# Designing an antibody Fv against a TusA family sulfurtransferase

The target is a sulfurtransferase TusA family protein from Thermosulfurimonas.

Target sequence: MKFVEKMQADVTVDLVYRMCPMHLLEPEEFLKELEVGQILEILTDYDGALEDIPAWCARKGQEFLGLKEDEGFFRFYIKKVRDTEKHPELKK

Starting binder, with VH and VL each numbered sequentially: VH: EVQLVESGGGLVQPGGSLRLSCAASGFTLNKVAMHWVRQAPGKGLEWVAYISSEGDPTYYADSVKGRFTISADTSKNTAYLQMNSLRAEDTAVYYCARVPSRGESGGLLRRYFAYWGQGTLVTVSS VL: DIQMTQSPSSLSASVGDRVTITCRASQSIDKKLAWYQQKPGKAPKLLIYSADNLQSGVPSRFSGSRSGTDFTLTISSLQPEDFATYYCQQRYIGPPTFGQGTKVEIK

Backbone model:
């Protein structure tokens, strides 16, 4: 697990103290608000995110920068390194 | 030695306001988050509010959101709970509490209140 | 919110008895459960964290266990100073929530 200091982020999504099971967490939807090169910060107190967010980044080809353990929740940092999944036919 | 001392409780009419204080010693508020937890007479415990050691973010129970404001003054090592638009159901002993710091306990997300003040009674009587 | 249901609401027992208190979560909370003891007029005291870890300074007669969403606090040999109300608390996801409490009375 890669731990980092708090980073500046372009978008912050705050899910702390929310009933938000990890299977409903949709990082792709949050990344739509960003341009390539920008950083998303996700605040969550869900332990499953420790596995789910890095795995999602690897599967979808986004860069997982690391996380900071804050006071009762995590701050996850994702760098958008490519547009969200696109139909290859639409890029013609 | 970690100590938390609440003050500012008292009798107030419905619709009134009151500010509670939590004086901390044995640690600095700029290093750890603070919580408020309340207990109505003869009832169980209810979490009320959270403030980060940096003052932001703050979080509130739905029952108090919009009426209560948690804050801290690090120069006085004191946390506060400003309570507005008080209702009879807000009658309770109010505790300030904190979780262990990283150096005091292992594991990720210290989740359990290891330190509590002695409480201050707020009575809202119509 | 995650509901925590304790049973029984109260019990009476003799010194030396084994006492068992149960807390059931409304959904899976992993091991993210703590037990507190509260004596009359005092603040709660943390006994057990992460379902089965004994907090420093807590007597070894206290223990915690988990079976699925059912959590148990056991006092192996009740002592007079164990007269108190006991609460469970989860902090898995959503706001921290507490059980309604179990009052232990010593005969």

All structures and binding outcomes here are computed predictions, and none has been measured.

## CDR-L3 and the heavy-chain loops

VL I93 lies against target M19, C20 and Y46. Does VL I93->N tend to improve or spoil binding?

Prediction: It spoils it badly, so the starting binder remains the working design. No reliable bound arrangement emerges, but a polar amide plausibly suits this hydrophobic patch poorly.

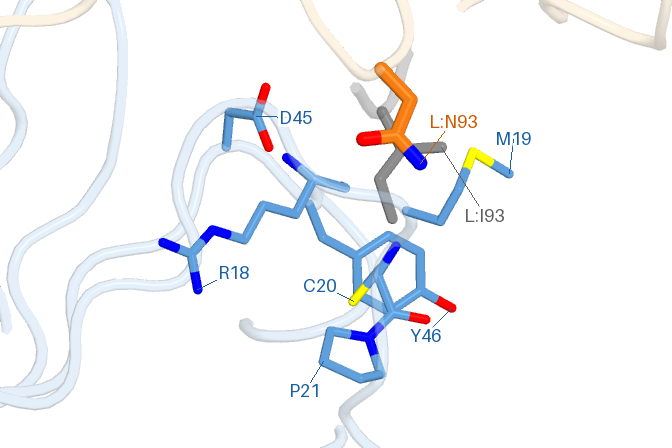
VL I93->N, with the old side chain in gray, the new one in orange, and target residues including M19, C20 and Y46 in blue. Each close-up shows one of several predicted models, with close polar atoms joined by dashes; a bond that most other predictions lack is treated as absent in the text.

VH Y50 touches target Y17 and F73 and hydrogen-bonds to the E71 backbone. VH R111 bonds to the target's D45 backbone and forms a salt bridge with D47. Is VH Y50->N/R111->Y a weaker or stronger partner?

Prediction: Stronger, it appears, and it becomes the working design. VH N50 hydrogen-bonds to target Y17, while VH Y111 finds no lasting contact. The new bond may outweigh the lost salt bridge, though this design cannot separate the mutations.

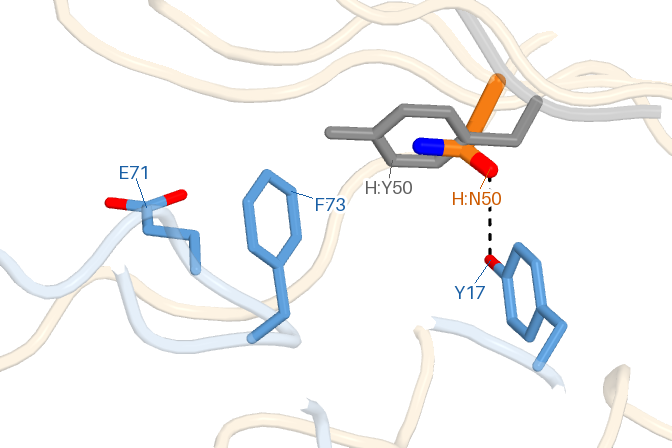
VH Y50->N beside target Y17, E71 and F73.

VL Y92 only grazes target D45, Y46 and D47. Does VL Y92->D leave binding better or worse than in the working design?

Prediction: Worse. The aspartate just brushes target D45, and VH L108 loses hydrophobic contacts. A negative charge is probably unwelcome beside this acidic stretch.

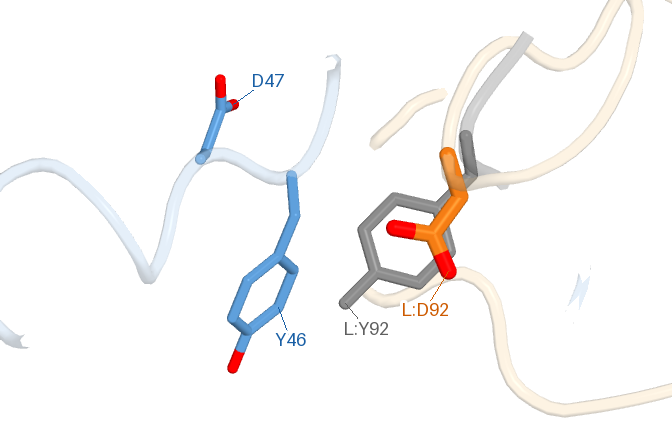
VL Y92->D near target Y46 and D47.

VH V99 rests against target E71, while VH L29 and Y111 make no steady contact. With VH L29->N/V99->I/Y111->R, is binding tightened or loosened?

Prediction: Tightened, by the look of it, and all three mutations are carried forward. The restored VH R111 regains its bonds to target D45 and D47 and touches M19. VH I99 adds a hydrogen bond from its backbone to target E71, and VH N29 stays off the interface. Renewed charge pairing is a likely contributor, but no mutation is isolated.

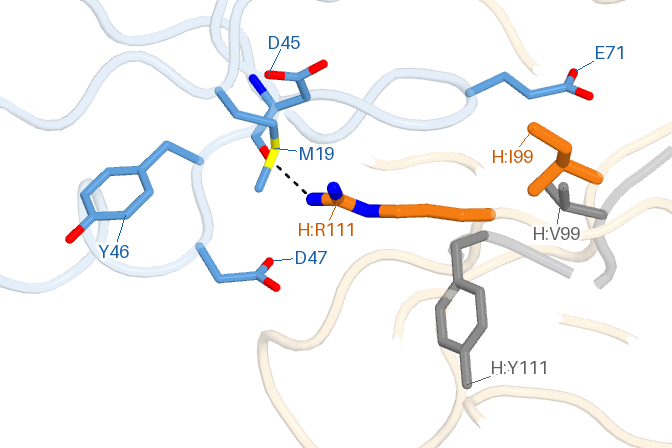
VH Y111->R/V99->I with target M19, D45, D47 and E71.

VH Y59 hydrogen-bonds to target D14 and lies against V16 and Y17. VH L109 nestles among target D45, D47, G72, F73 and F74, and VL P96 meets target Y17. If we swap in VH Y59->F/VH L109->I/VL P96->V, does the binder hold on any differently?

Prediction: Yes, it loses much of its hold. VH F59 lacks the hydroxyl for bonding to target D14, VH I109 contacts target E69 and F74, and VL V96 scarcely reaches target Y17. Each mutation looks conservative, yet any could have upset the fit.

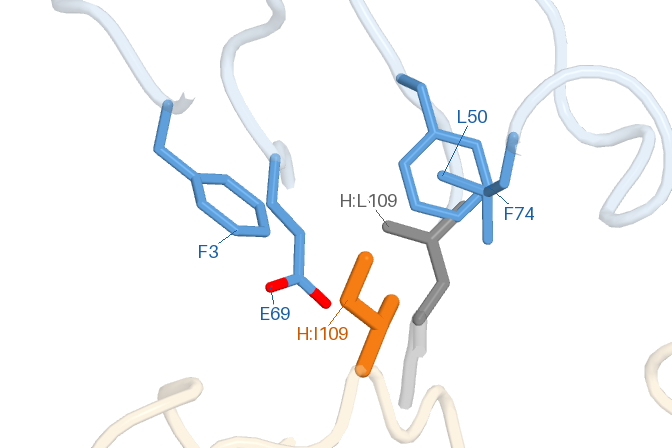
VH L109->I near target F3, L50, E69 and F74, with the old binder laid onto the new pose.

## The heavy-chain face

VH N50 hydrogen-bonds to target Y17. Would VH N50->Y alone tend to improve or spoil binding?

Prediction: It spoils it severely. Tyrosine gives up that bond for contacts with target F73 and the E71 backbone, while VH S52 and S53 lose hydrogen bonds to target R75 and D70. The larger ring seems to change how CDR-H2 sits.

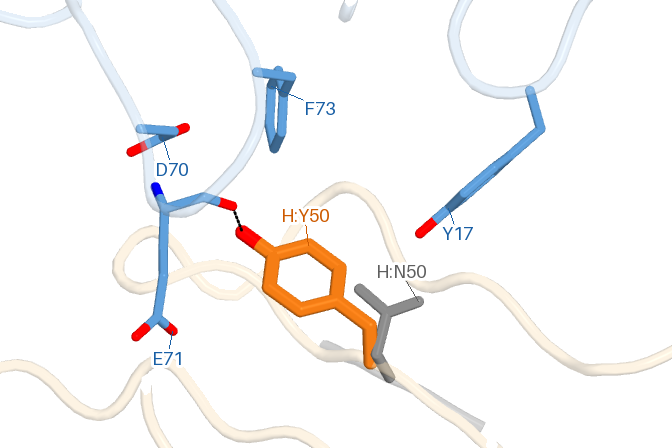
VH N50->Y among target Y17, D70, E71 and F73.

In CDR-H1, VH K31 has no stable partner and VH A33 touches target E71. Does VH K31->V/A33->M make a weaker or stronger binder?

Prediction: Weaker, it appears. VH V31 remains out of contact and VH M33 still meets target E71, but contacts elsewhere with target D45 and M19 are lost. Methionine's bulk may nudge the binder, although either mutation could be responsible.

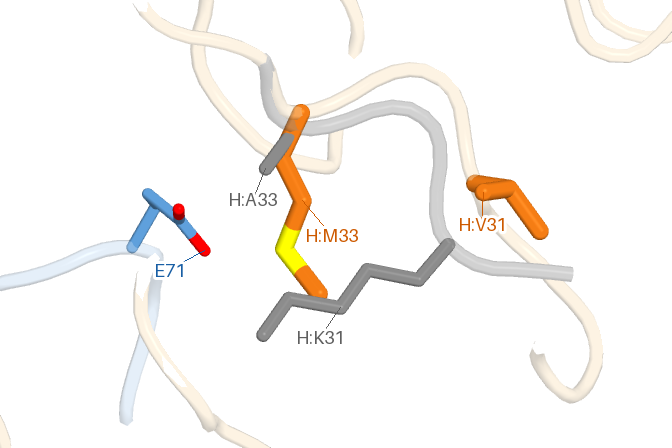
VH K31->V/A33->M with target E71.

VH Y59 spans target D14, V16 and Y17, whereas VH R110 only skims target G72. Is binding better or worse with VH Y59->S/R110->S?

Prediction: Far worse. VH S59 reaches only target Y17, VH S110 has no steady partner, and the binder shifts, breaking the bond from VH N50 to target Y17. Both replacements of VH Y59 forfeit the bond to target D14, which suggests that it matters, though neither is tested alone.

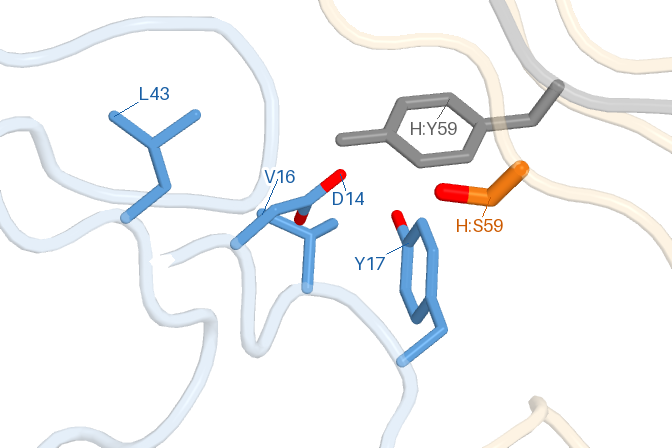
VH Y59->S beside target D14, V16, Y17 and L43.

VH G107 sits at the fringe of target D47, L50 and F74. Does VH G107->R tighten or loosen binding?

Prediction: It loosens it, by the look of it. Arginine leans on target L50, but VH L109 loses target D45 and D47. The long side chain may displace the neighboring part of CDR-H3.

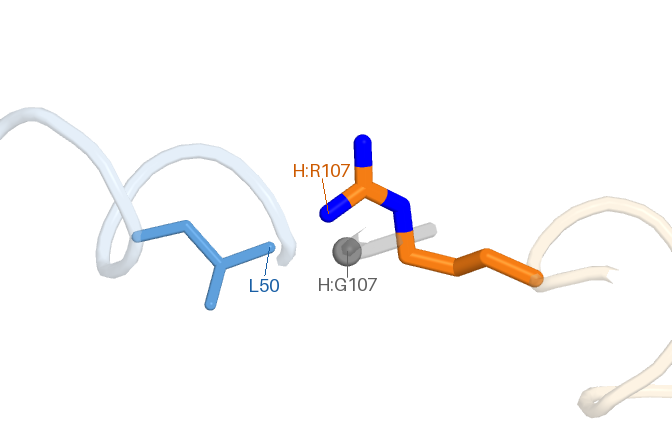
VH G107->R near target L50, with the old binder laid onto the new pose.

VH H35 lightly contacts target Y17 and E71, and the backbone of VH D56 hydrogen-bonds to target R75. Does VH H35->R/D56->Y change the binder's hold?

Prediction: Yes, its hold is far weaker. The complex cannot be modelled with confidence, so contacts offer no explanation. Crowding by either larger side chain is one possibility.

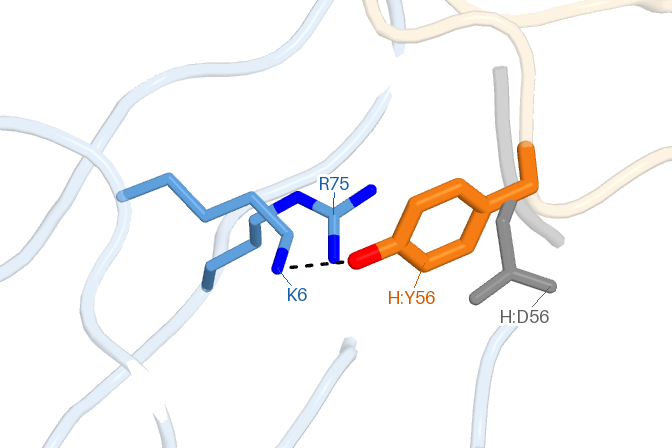
VH D56->Y with target K6 and R75.

VH R110 makes only glancing contact with target G72. Is VH R110->V likely to improve or spoil binding?

Prediction: It tends to spoil it. Valine finds no steady contact, the binder moves, and VH L109 loses target D45, D47 and G72. The arginine may help shape the loop despite hardly touching the target.

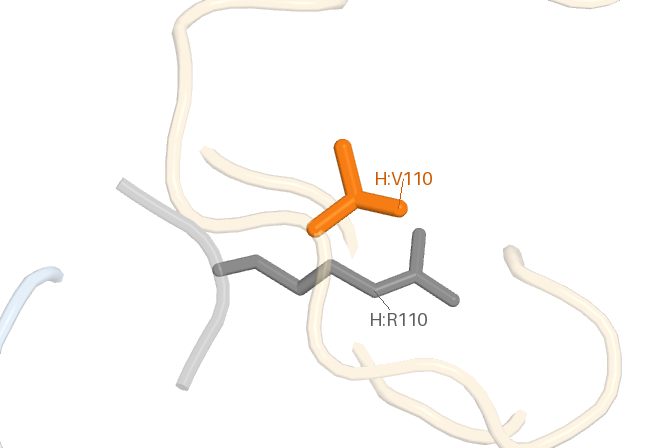
VH R110->V, with the old binder laid onto the new pose and no target residue close enough to draw.

VH P57 sits against target L43. Is the VH P57->K variant a weaker or stronger partner?

Prediction: Stronger, it appears, and this becomes the working design. Lysine keeps the contact with target L43 and adds a salt bridge to D14, while VH D56 now pairs with target R75. Lysine probably suits the site because its hydrocarbon stem can lie against leucine while its charged tip reaches aspartate.

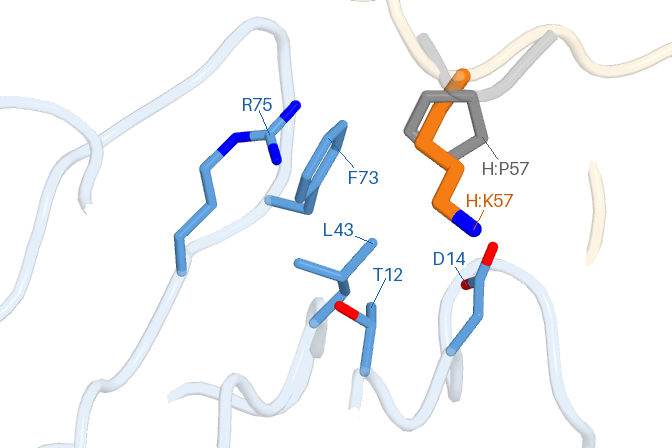
VH P57->K among target T12, D14, L43, F73 and R75.

## The CDR3 loops and VH position 50

VH L108 touches target L50, and VL G94 brushes target Y17, R18 and M19. VL R91 contacts target Y17, forms a salt bridge with D45 and bonds to the G72 backbone. Does VH L108->M/VL R91->E/VL G94->D leave binding better or worse?

Prediction: Far worse. No dependable model of the complex emerges. Reversing the charge opposite target D45 is a likely cause, but the other mutations may contribute.

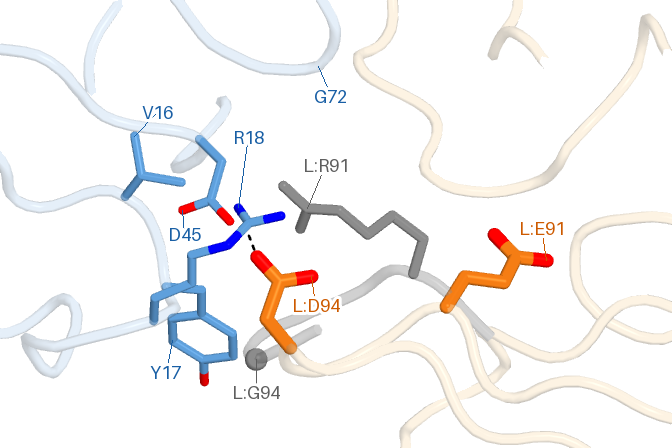
VL R91->E/G94->D near target Y17, R18, D45 and G72.

VH N50 still bonds to target Y17, and VH R102 now has no steady contact. With VH N50->Y/R102->Y, is binding tightened or loosened?

Prediction: Greatly loosened, it seems. VH Y50 touches target Y17 and F73 and bonds to the D70 and E71 backbone, while VH Y102 reaches target F3. However, VH I99 loses its bond to target E71, and VH L109 loses target G72 and F73. The new contacts apparently fail to make up for these losses.

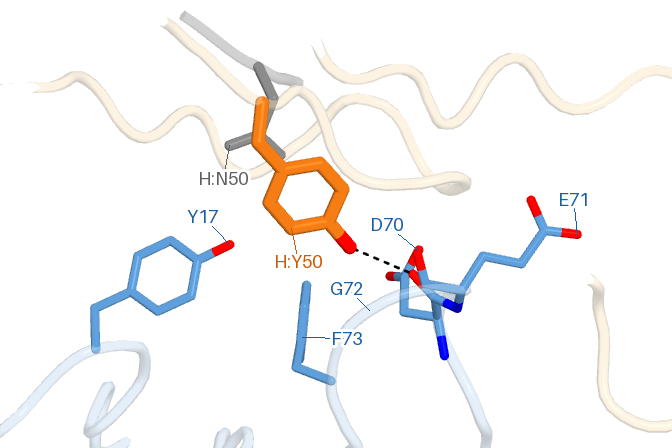
VH N50->Y with target Y17, D70, E71, G72 and F73.

Suppose VH N50, the partner of target Y17, is the only residue changed in this working design. Does VH N50->Y alter the hold?

Prediction: Yes, it weakens it sharply. Tyrosine again engages the target's D70 and E71 backbone, with the same losses at VH I99 and L109. This mutation is therefore enough to do the damage, probably by trading away the bond to target Y17 and disturbing the fit of CDR-H3.

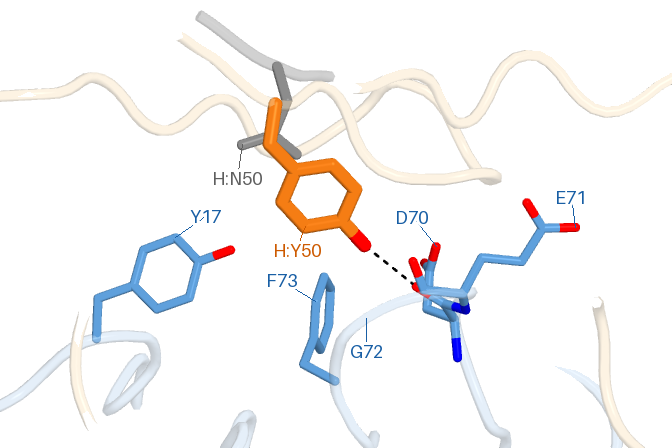
VH N50->Y beside target Y17 and the loop from D70 to F73.

Unlike VH N50 with its bond to target Y17, VH R102 and G103 have no steady partners. Does VH N50->Y/R102->Y/G103->S tend to improve or spoil binding?

Prediction: It spoils it badly. VH Y102 touches target F3 and bonds through its backbone to target E69, which VH S103 grazes. VH Y50 bonds to target D70 and E71, and the losses at VH I99 and L109 recur. The added mutations do not appear to offset the tyrosine at position 50.

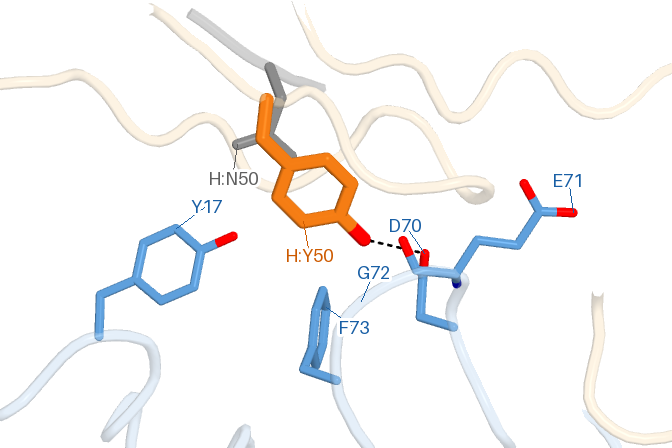
VH N50->Y facing target Y17, D70, E71, G72 and F73.

VH G107 now makes no lasting contact with the target. Is VH G107->S a weaker or stronger partner?

Prediction: Apparently neither, so the working design keeps glycine. Serine also stays out of contact. Together with the arginine result, this suggests that the position tolerates a small side chain more readily than a long, charged one.

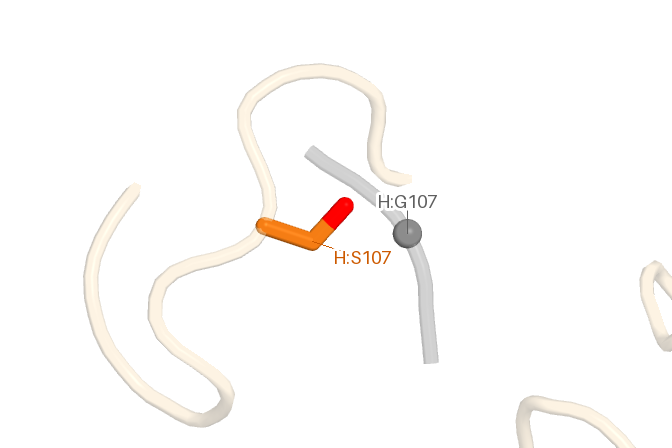
VH G107->S, with the old binder laid onto the new pose and no target residue close enough to draw.

## The whole interface

The best design carries VH L29->N/Y50->N/P57->K/V99->I and is predicted to bind far better than the start, with a confidently modelled interface.

Final sequence: VH: EVQLVESGGGLVQPGGSLRLSCAASGFTNNKVAMHWVRQAPGKGLEWVANISSEGDKTYYADSVKGRFTISADTSKNTAYLQMNSLRAEDTAVYYCARIPSRGESGGLLRRYFAYWGQGTLVTVSS VL: DIQMTQSPSSLSASVGDRVTITCRASQSIDKKLAWYQQKPGKAPKLLIYSADNLQSGVPSRFSGSRSGTDFTLTISSLQPEDFATYYCQQRYIGPPTFGQGTKVEIK

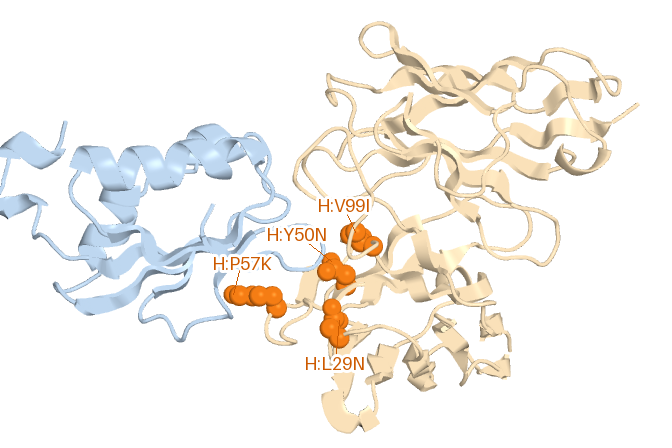
The final complex, with the target in pale blue, the binder in pale orange, and side chains that differ from the start as orange spheres.

The predictions favor positive side chains placed opposite the target's aspartates: VH K57 at D14, VL R91 at D45, and VH R111 and VL K32 at D47. Around target Y17, they favor a compact hydrogen-bonding asparagine at VH 50 and, less certainly, a tyrosine at VH 59 that also bonds to target D14.

They also favor aliphatic side chains that fit closely: VL I93 against target M19 and P21, and VH L109 against target G72 to F74. VH S53 and I99 hold target D70 and E71 in the model, though their individual contributions are untested.

The changes expected to weaken binding are tyrosine at VH 50, a polar residue such as asparagine at VL 93, and new acidic residues in CDR-L3. Beside VH L109, the predictions favor keeping VH 107 small and VH 110 as arginine, since even residues with little direct contact seem to affect how this loop meets the target.